# Editing a nanobody against the GTP-binding protein EngB

The starting design is a 116-residue nanobody that sits against a largely helical face of its target, the probable GTP-binding protein EngB from an unclassified gammaproteobacterium. All structures and binding outcomes here come from computation, and none is measured.

Target sequence: MTLSLDFRQAEFLTSAHTLAQLPVDKGREVAFAGRSNSGKSSVLNLITDHKGLARISRTPGRTRTMNSFALGEAVRLVDLPGYGYARVPKNLREYWDKTMNNYLSTRESLTGLVLITDIRRELCDSDRLLLEWCQAVDLPVHVLLNKADKMSRGASHGVLQKIKKGSKSREVSVQLFSVLKKTGIDELRNWITAHLLDRR

Starting nanobody: QVQLQESGGGLVQPGGSLRLSCAASGDVSTIKLMGWYRQSPGKQRELVATILASGSTFHVYSVKGRFTISRENAKNAWYLQMNSLKPEDTGVYYCHAVVASRPQSWGQGTQVTVSS

A model of the two together, with the target as the first chain:
């Protein structure tokens, strides 16, 4: 990558409940998705070096907004609502399903998706469905195996290699990540920059 | 490029049925996803249903169990079977497709009116 972004300049643009409330669909954006409690907000705050940029929900599964952050002219990060709680209200589940399908199907400026996972847990049904839809629309996906500090180096590398082997037929990349140890930041920033500035 | 043409709209009584058709032409082998959207007067266009090339489908909750999206590859056609129609289903229905590398195509729309 010969171009760069200064992630520290990320600024809140807007909260949207519906796609119509998102910023004008021009330029390029990378979205962040993941099961609630995967650490998605913490990852966003870490890579932007901004403690309060993405709010960490104290009541997981109750957020109904897509939050957009400007990272440059017509360049955005989008924090999607979390999912996957066992005891969510039915209308919140329906909102998520409709919003994700509509977003992935129609958002032209969407150029990549970062899927935040907890390395210790199997992908949930919503994770797998999201990957299926991304593949269907040829959207690049970067899987972040977060909380890698909770495993030994050998165990975490084993999980990484297993996922790499299983995903070779798709535009899926994967990396280890730890918010606590601050590892993997540059690799993640580089992936995001590549998909916001240069599609090769 | 892909061009889409809807048909099958019309006037129907509450509880009735209609089948919308979307005929695709052009480079149809590149279609990855097909959707149906609708727009009532004074409202924004909203998602109704989607179908992937794999056959996986999604229906918004308000139509689930009443509407079924399907495809017929031999005719390059996709359908929306609408049963148990209600007045709130009234609107212009648009066929939508996403093709390889994410370009979108939209049809011109077909009017569906549910009233006695």
């Amino acid at each position: 990558m010969t171009l760069s972004l200064d992630f520290r300049q990320a600024e809140f643009l807007t909260s949207a409940h519906t796609l119509a409330q998102l910023p004008v669909d021009k330029g390029r954006e990378v979205a962040f998705a993941g099961r609630s409690n995967s650490g998605k907000s913490s990852v966003l705050n870490l890579i932007t070096d901004h403690k309060g940029l993405a709010r960490i929900s104290r009541t997981p599964g109750r957020t109904r907004t897509m939050n957009s952050f400007a990272l440059g002219e017509a360049v955005r990060l989008v924090d999607l609502p979390g999912y996957g709680y066992a005891r969510v209200p039915k209308n919140l589940r329906e909102y998520w399903d409709k919003t994700m399908n509509n977003y992935l199907s129609t958002r032209e400026s969407l150029t990549g998706l970062v899927l935040i996972t907890d390395i210790r847990r199997e992908l949930c049904d919503s994770d797998r469905l999201l990957l299926e839809w991304c593949q269907a629309v040829d959207l690049p996906v970067h899987v972040l195996l977060n909380k890698a500090d909770k495993m030994s180096r050998g165990a975490s590398h084993g999980v990484l290699q297993k996922i790499k082997k299983g995903s070779k037929s798709r535009e899926v990349s994967v990396q280890l990540f730890s918010v606590l140890k601050k590892t993997g930041i540059d690799e993640l920033r580089n992936w995001i920059t590549a998909h916001l500035l240069d599609r090769r | 490029q892909v061009q889409l043409q809807e048909s099958g709209g019309g006037l129907v009584q509450p509880g009735g049925s209609l089948r919308l058709s979307c005929a695709a032409s052009g480079d149809v082998s590149t279609i990855k996803l097909m959707g149906w959207y609708r727009q009532s007067p004074g409202k924004q266009r909203e998602l109704v249903a989607t179908i992937l090339a794999s056959g996986s489908t999604f229906h918004v909750y308000s139509v689930k169990g009443r509407f079924t999206i399907s495809r017929e590859n031999a005719k390059n056609a996709w359908y929306l079977q609408m049963n148990s129609l209600k007045p709130e289903d009234t609107g212009v229905y648009y066929c939508h497709a996403v093709v390889a590398s994410r370009p979108q195509s939209w049809g011109q729309g077909t009017q569906v009116t549910v009233s006695s």

Residues are numbered sequentially along each chain, without an antibody numbering scheme. Nanobody Leu33 in CDR1 and Thr50, Leu52 and Phe58 in CDR2 gather around target Trp133, while Ser56 hydrogen-bonds to target Glu132. The framework lies along the target helix bearing Lys98 and Asn102. In CDR3, Val98 rests on target Ser105 and Val137, and Arg102 and Gln104 hydrogen-bond to the target's backbone.

Each variant is made from, and compared with, the best design so far, called the baseline. Edits always refer to the nanobody.

## Variant 1

With F58T in CDR2 and V98N, A100Y and R102Y in CDR3, predicted binding is sharply reduced. No reliable pose emerges. The edits remove the Phe58 ring from target Asp97, Lys98, Asn101 and Trp133, put a polar group beside target Val137, and take away the arginine that bonds to the backbone of target Arg107 and Leu110. Any of these could be costly, and the baseline stands.

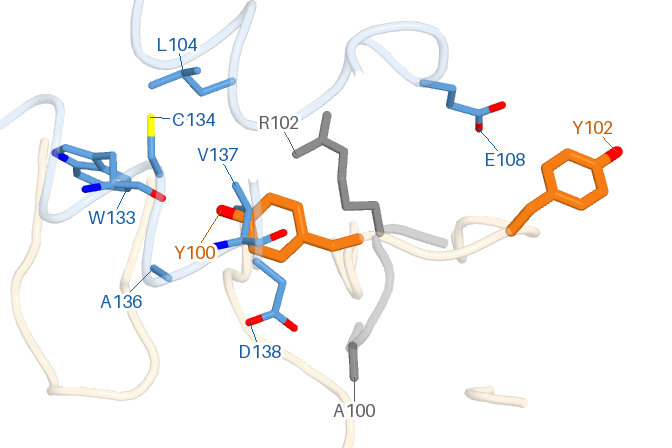
R102Y and A100Y are laid onto the earlier pose near target Leu104, Glu108, Val137 and Asp138, with old side chains gray, new ones orange and target residues blue. These views use one predicted model apiece and draw its polar contacts as dashes; the text goes by what most predictions agree on, which may be fewer bonds.

## Variant 2

R102I alone is expected to give a much weaker binder, and is discarded. The model cannot place the nanobody with confidence. In the baseline, Arg102 lies against target Val137 and Leu139 while hydrogen-bonding to the backbone of Arg107 and Leu110. Isoleucine offers hydrophobic surface but is shorter and has no side-chain donors, which suggests that this site needs arginine's reach and polar tip.

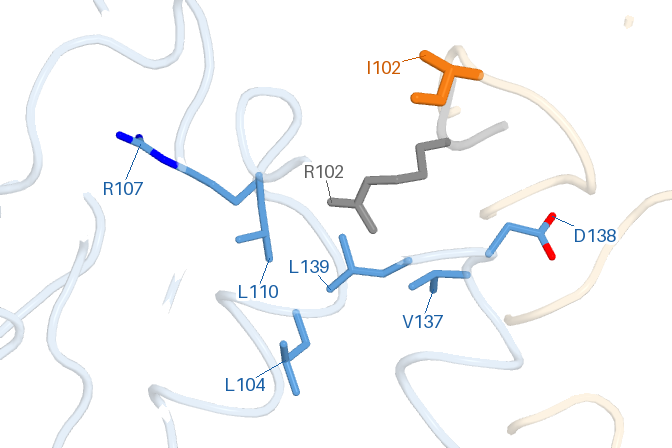
R102I is shown with target Arg107, Leu110, Val137 and Leu139.

## Variant 3

Combining L33E in CDR1 with L52P and S56R in CDR2 sends computed binding far down. No dependable pose remains, and the baseline is kept. Both leucines normally touch target Trp133. Glutamate would bring a charge to that nonpolar contact and proline could distort CDR2, while the Ser56 bond to target Glu132 is also replaced. The effects cannot be separated.

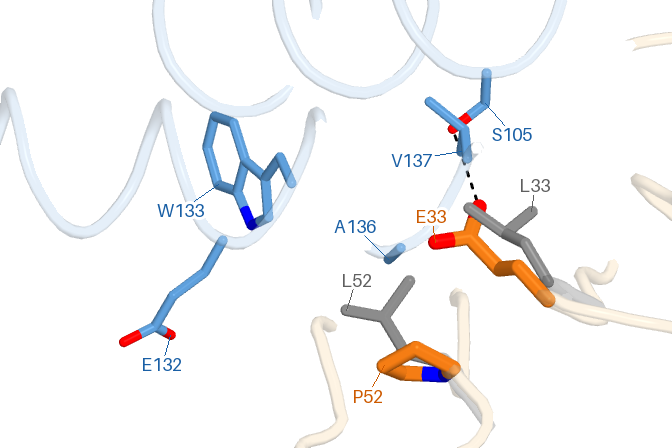
L33E and L52P are shown with target Glu132, Trp133, Ala136 and Val137.

## Variant 4

After L33G, L52Y and S54N, predicted binding is weaker. Gly33 gives up leucine's contacts with target Trp133 and Val137. The larger Tyr52 touches both and hydrogen-bonds to target Ser105, while Asn54 stays at the margin. However, nanobody Thr50 leaves Trp133, Ser56 loses its bond to target Glu132, and His96 shifts from target Ser105 to Thr106. The tyrosine apparently does not repay these losses, so the baseline stays.

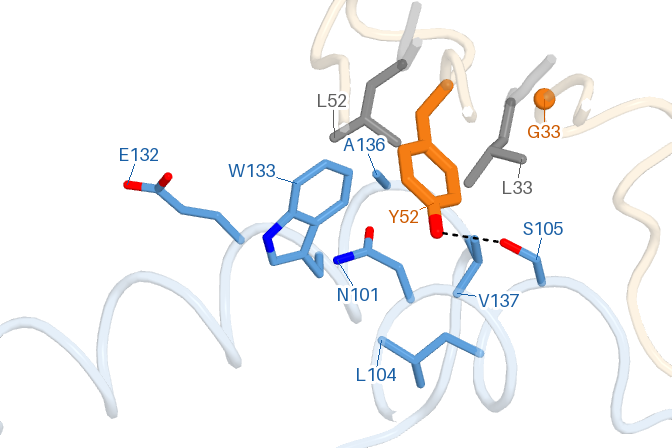
L52Y and L33G are shown with target Ser105, Trp133, Ala136 and Val137.

## Variant 5

The set L33F, L52Q, S56P and V98W greatly reduces predicted binding and is dropped. Its placement is too uncertain for new contacts to be read. Leu33 and Val98 both rest on target Val137 in the baseline, so enlarging them together may crowd the site. In CDR2, Gln52 adds polarity beside target Trp133, and Pro56 lacks serine's hydroxyl for bonding to target Glu132.

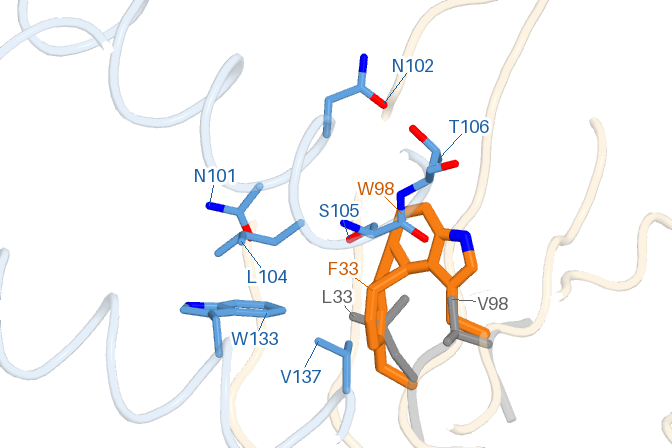
L33F and V98W are laid onto the earlier pose near target Ser105, Trp133 and Val137.

## Variant 6

F58W in CDR2 leaves predicted binding essentially unchanged. Tryptophan keeps phenylalanine's contacts with target Asp97 and Lys98 but loses those with Asn101 and Trp133. Elsewhere, nanobody Lys32 settles against target Ala136. A larger aromatic ring seems to be tolerated without offering an advantage, and the baseline retains Phe58.

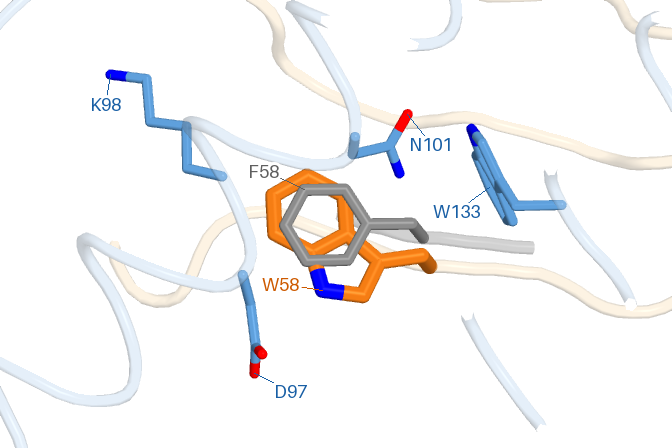
F58W is shown with target Asp97, Lys98, Asn101 and Trp133.

## Variant 7

A nanobody carrying S56G, F58E, V98T and Q104W is expected to be a far weaker binder. It has no trustworthy pose and is set aside. Gly56 and Trp104 replace residues that hydrogen-bond to target Glu132 and the Thr106 backbone, respectively, and Thr98 makes a nonpolar contact more polar. Glu58 would put an acid near target Asp97, a plausible source of repulsion.

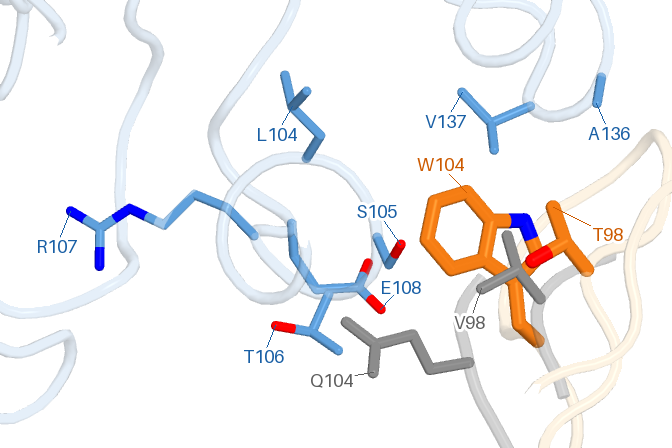
Q104W and V98T are shown with target Ser105, Thr106, Glu108 and Val137.

## Variant 8

With L52Y, S56P and T57D, all in CDR2, computed binding goes down steeply. The model finds no convincing arrangement, and the baseline holds. Tyr52 was compatible with a pose in variant 4, but here it lacks the space that Gly33 may have provided. Pro56 also removes the hydroxyl facing target Glu132, and Asp57 adds charge at a position with no lasting contact.

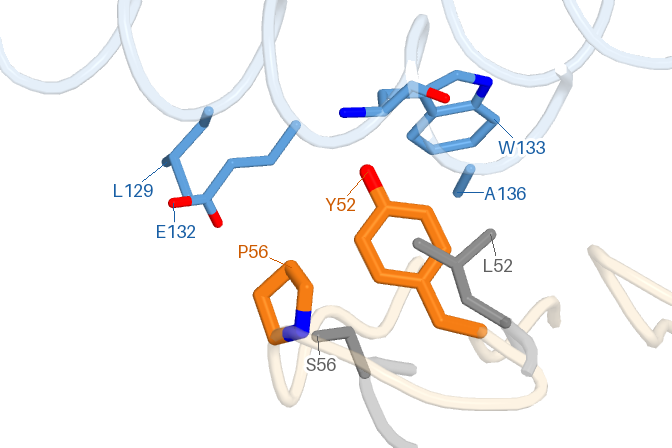
L52Y and S56P are shown with target Leu129, Glu132, Trp133 and Ala136.

## Variant 9

The single CDR1 edit K32F makes predicted binding much weaker. Lys32 only grazes target Ala136 and Asp138, yet without it the pose becomes unreliable. Such light contacts do not explain so large an effect, although a positive charge near Asp138 may be helpful. The lysine stays.

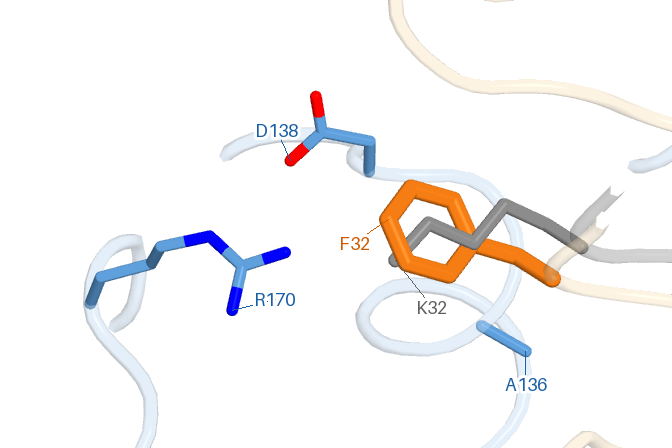
K32F is shown with target Ala136, Asp138 and Arg170.

## Variant 10

Predicted binding is improved by V99L in CDR3. Neither valine nor leucine makes sustained contact with the target. Nanobody Lys32 now rests on target Ala136, but that also happened in variant 6 without benefit, so the contacts leave the gain unexplained. An indirect effect on loop shape is possible. This variant becomes the baseline.

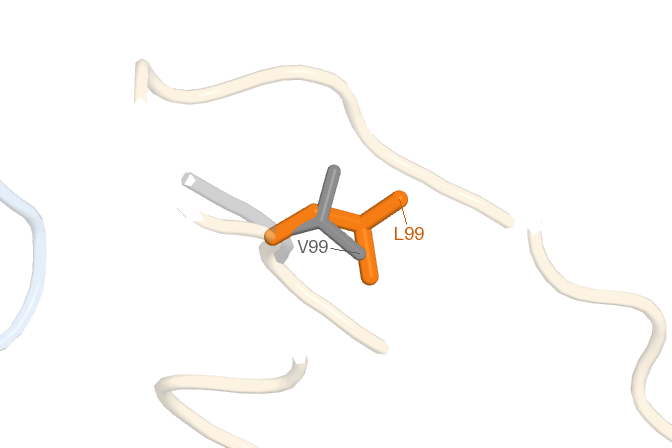
V99L is shown with no target residue close enough to be drawn.

## Variant 11

Adding T50M and S54E in CDR2 with S101K and R102T in CDR3 reduces predicted binding severely. No credible pose is found, and the edits are not kept. Losing Arg102 was enough to do this in variant 2, and threonine is likewise too short to replace its backbone bonds. The other edits may contribute by adding bulk at target Trp133, placing an acid near Glu132, or disturbing the backbone bond to Asp138.

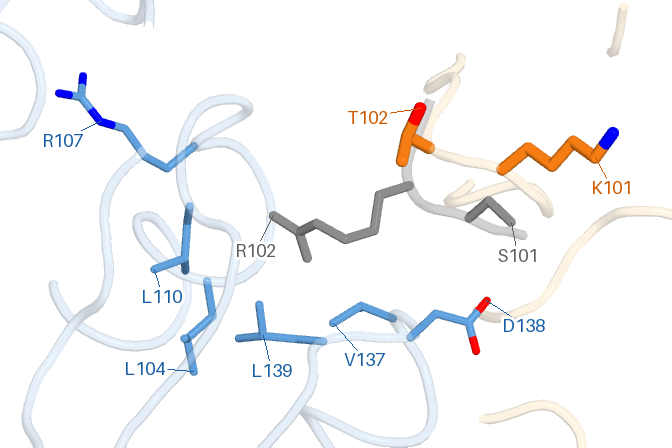
R102T and S101K are shown with target Arg107, Leu110, Asp138 and Leu139.

## Variant 12

Under L33D, F58Y and Q104G, computed binding falls a long way. The nanobody adopts a different pose, with Tyr58 against target Asp125, Arg128 and Leu129 instead of Asp97, Lys98 and Asn101. Asp33 trades leucine's packing for a position near the like-charged target Glu132, and Gly104 loses contact with target Thr106. Which edit drives the move is unclear, and the baseline is retained.

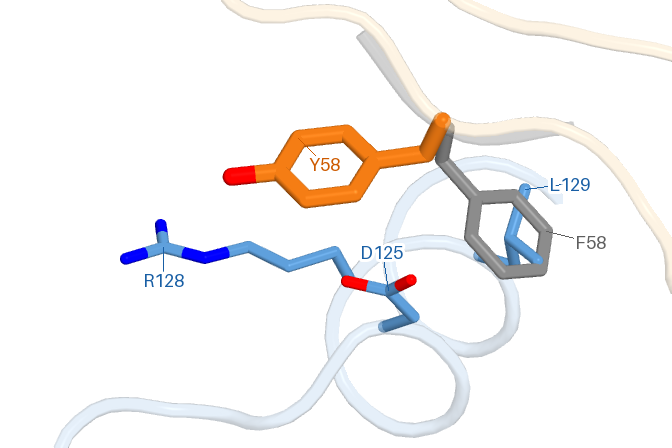
F58Y is shown with target Asp125, Arg128 and Leu129, with the old binder laid onto the new pose.

## Variant 13

S54D in CDR2 is expected to yield a much weaker binder. The pose is no longer well defined. Ser54 just brushes target Glu132, so repulsion between the acids is a reasonable explanation. It fits the loss of pose with Glu54 in variant 11 and the survival of one with neutral Asn54 in variant 4. Serine is kept.

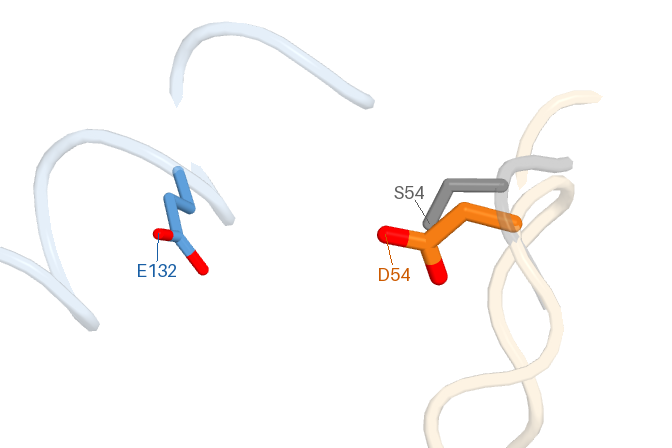
S54D is shown with target Glu132.

## Variant 14

With S56R in CDR2 and A100R and S101G in CDR3, predicted binding is stronger. Arg56 replaces serine's hydrogen bond to target Glu132 with a salt bridge and also lies against Leu129. Gly101 preserves the backbone bond to target Asp138, which needs no side chain, while Arg100 comes near the like-charged target Arg170. The salt bridge is an appealing explanation, but it is not isolated, and S56R did not rescue variant 3. All three edits enter the baseline.

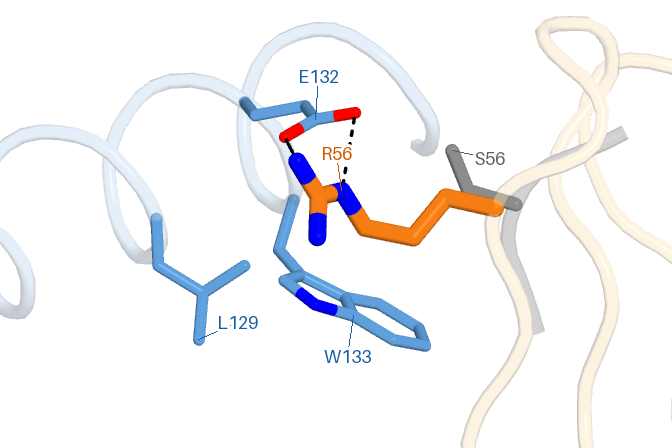
S56R is shown with target Leu129, Glu132 and Trp133.

## Variant 15

Q104F in CDR3 reduces predicted binding. The ring spreads over target Ser105, Thr106, Arg107 and Glu108 but cannot make glutamine's hydrogen bond to the Thr106 backbone. Nanobody Tyr37 also loses its bond to target Asn102, and Arg56 leaves target Leu129. In this setting, wider packing seems not to make up for the losses, and the baseline keeps glutamine.

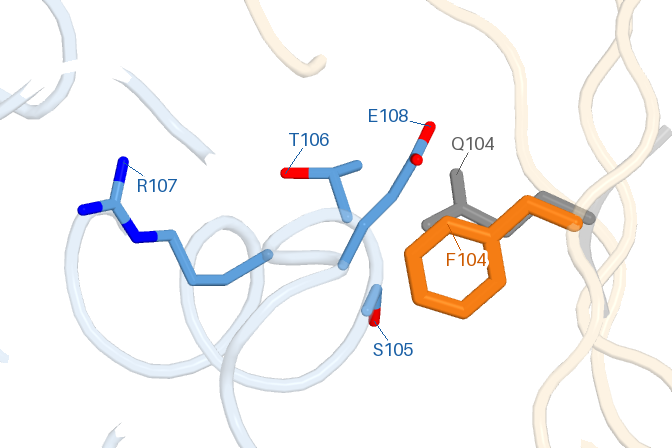
Q104F is shown with target Ser105, Thr106, Arg107 and Glu108.

## Variant 16

Computed binding goes down with F58D. Aspartate hydrogen-bonds to target Asn101 but surrenders the ring's packing on Asp97, Lys98, Asn101 and Trp133. Nanobody Leu47 also parts from target Asn101, and Arg56 from target Leu129. Given that tryptophan was tolerated, this CDR2 position probably benefits more from a broad surface than from a small polar group. Phe58 remains.

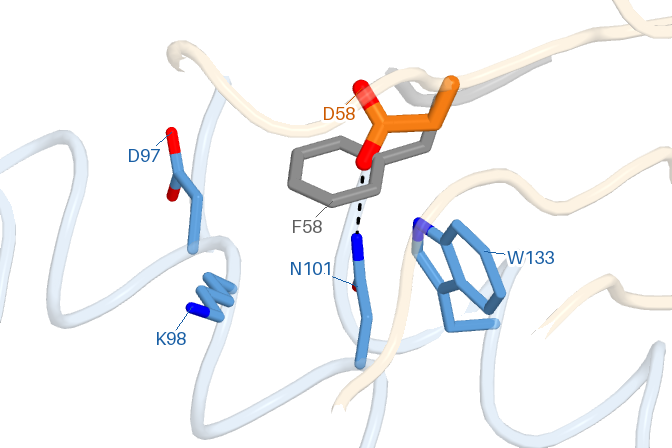
F58D is shown with target Asp97, Lys98, Asn101 and Trp133.

## Variant 17

Together, R56E, L99R, G101P and R102N make predicted binding far weaker. Glu56 faces target Glu132 with a like charge where there was a salt bridge. Pro101, which has no backbone NH, loses the bond to target Asp138. Asn102 loses arginine's bonds to the backbone of target Arg107, Leu110 and Val137, and Arg99 makes no lasting contact. Nanobody Arg100 does reach target Asp138, apparently too small a return, and the baseline stands.

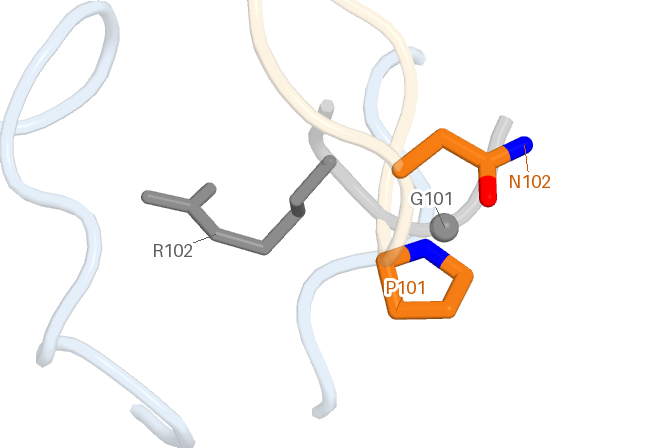
R102N and G101P are shown with the old binder laid onto the new pose and no target residue close enough to be drawn.

## Variant 18

M34V in CDR1, L52T in CDR2, and P103R and Q104F in CDR3 produce what is expected to be a stronger binder. Val34 and Arg103, like their predecessors, stay off the target. Thr52 only skims target Ala136, and Phe104 moves from target Thr106 to Glu108. Nanobody His96 gains contact with target Thr106, but Leu33 and Thr50 leave target Trp133, and Tyr37 loses its bond to target Asn102.

These contacts do not account for the gain. Since Q104F alone lowered predicted binding, the accompanying edits evidently matter, perhaps by reshaping the loops. All four are carried forward.

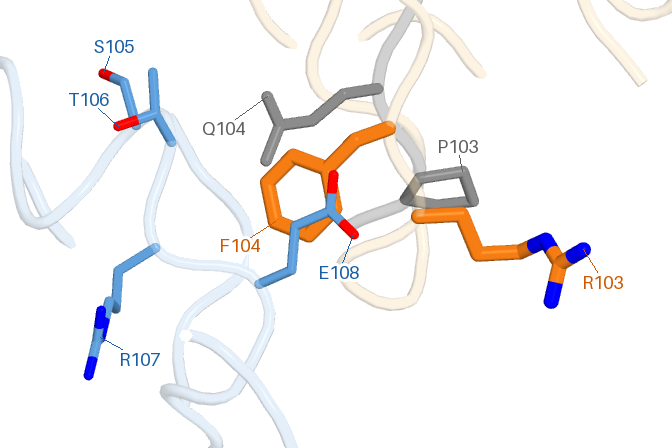
Q104F and P103R are shown with target Ser105, Thr106, Arg107 and Glu108.

## The final design

Variant 18 is the best design overall, carrying M34V, L52T, S56R, V99L, A100R, S101G, P103R and Q104F. Its predicted binding is much stronger than that of the starting design, and its interface is modelled with confidence.

Final nanobody: QVQLQESGGGLVQPGGSLRLSCAASGDVSTIKLVGWYRQSPGKQRELVATITASGRTFHVYSVKGRFTISRENAKNAWYLQMNSLKPEDTGVYYCHAVLRGRRFSWGQGTQVTVSS

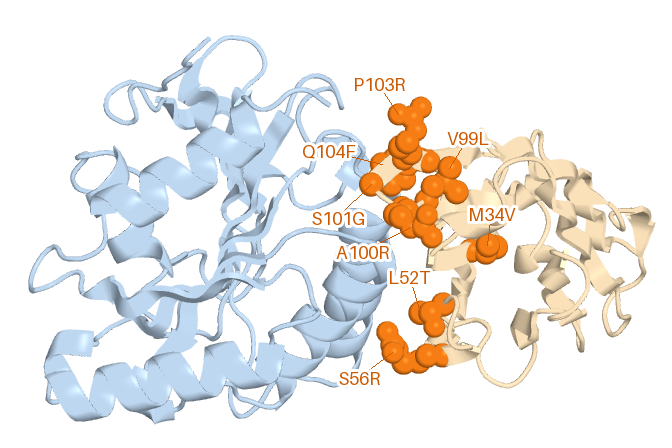
The final complex shows the target in pale blue, the nanobody in pale orange, and side chains that differ from the start as orange spheres.

## What this target wants from a binder

The predictions most clearly favor arginine at nanobody position 102. In the final model it hydrogen-bonds to the backbone of target Leu104, Arg107, Leu110 and Val137, and every variant replacing it has much weaker predicted binding. Nearby, target Asp138 accepts a salt bridge from nanobody Lys32 and a backbone hydrogen bond from Gly101, suggesting a positive charge at 32 and no proline at 101.

Along the target helix, an aromatic residue at position 58 is favored for covering Asp97, Lys98 and Asn101. The framework supports it, with Glu46 forming a salt bridge to target Lys98, Leu47 resting on target Asn101 and Asn102, and Tyr37 on target Thr106, though these positions are never varied. The compact Val98 remains on target Ser105 and Val137, but is never edited alone.

Near target Glu132, the predictions favor neutral or positive side chains and argue against acids at 54 and probably 56. The Arg56 salt bridge and the packing around target Trp133 are not among the final model's steady contacts, so neither appears indispensable. Leucine at 99 is favored despite making little contact, whereas phenylalanine at 104 is supported only alongside its companion edits and is best avoided on its own.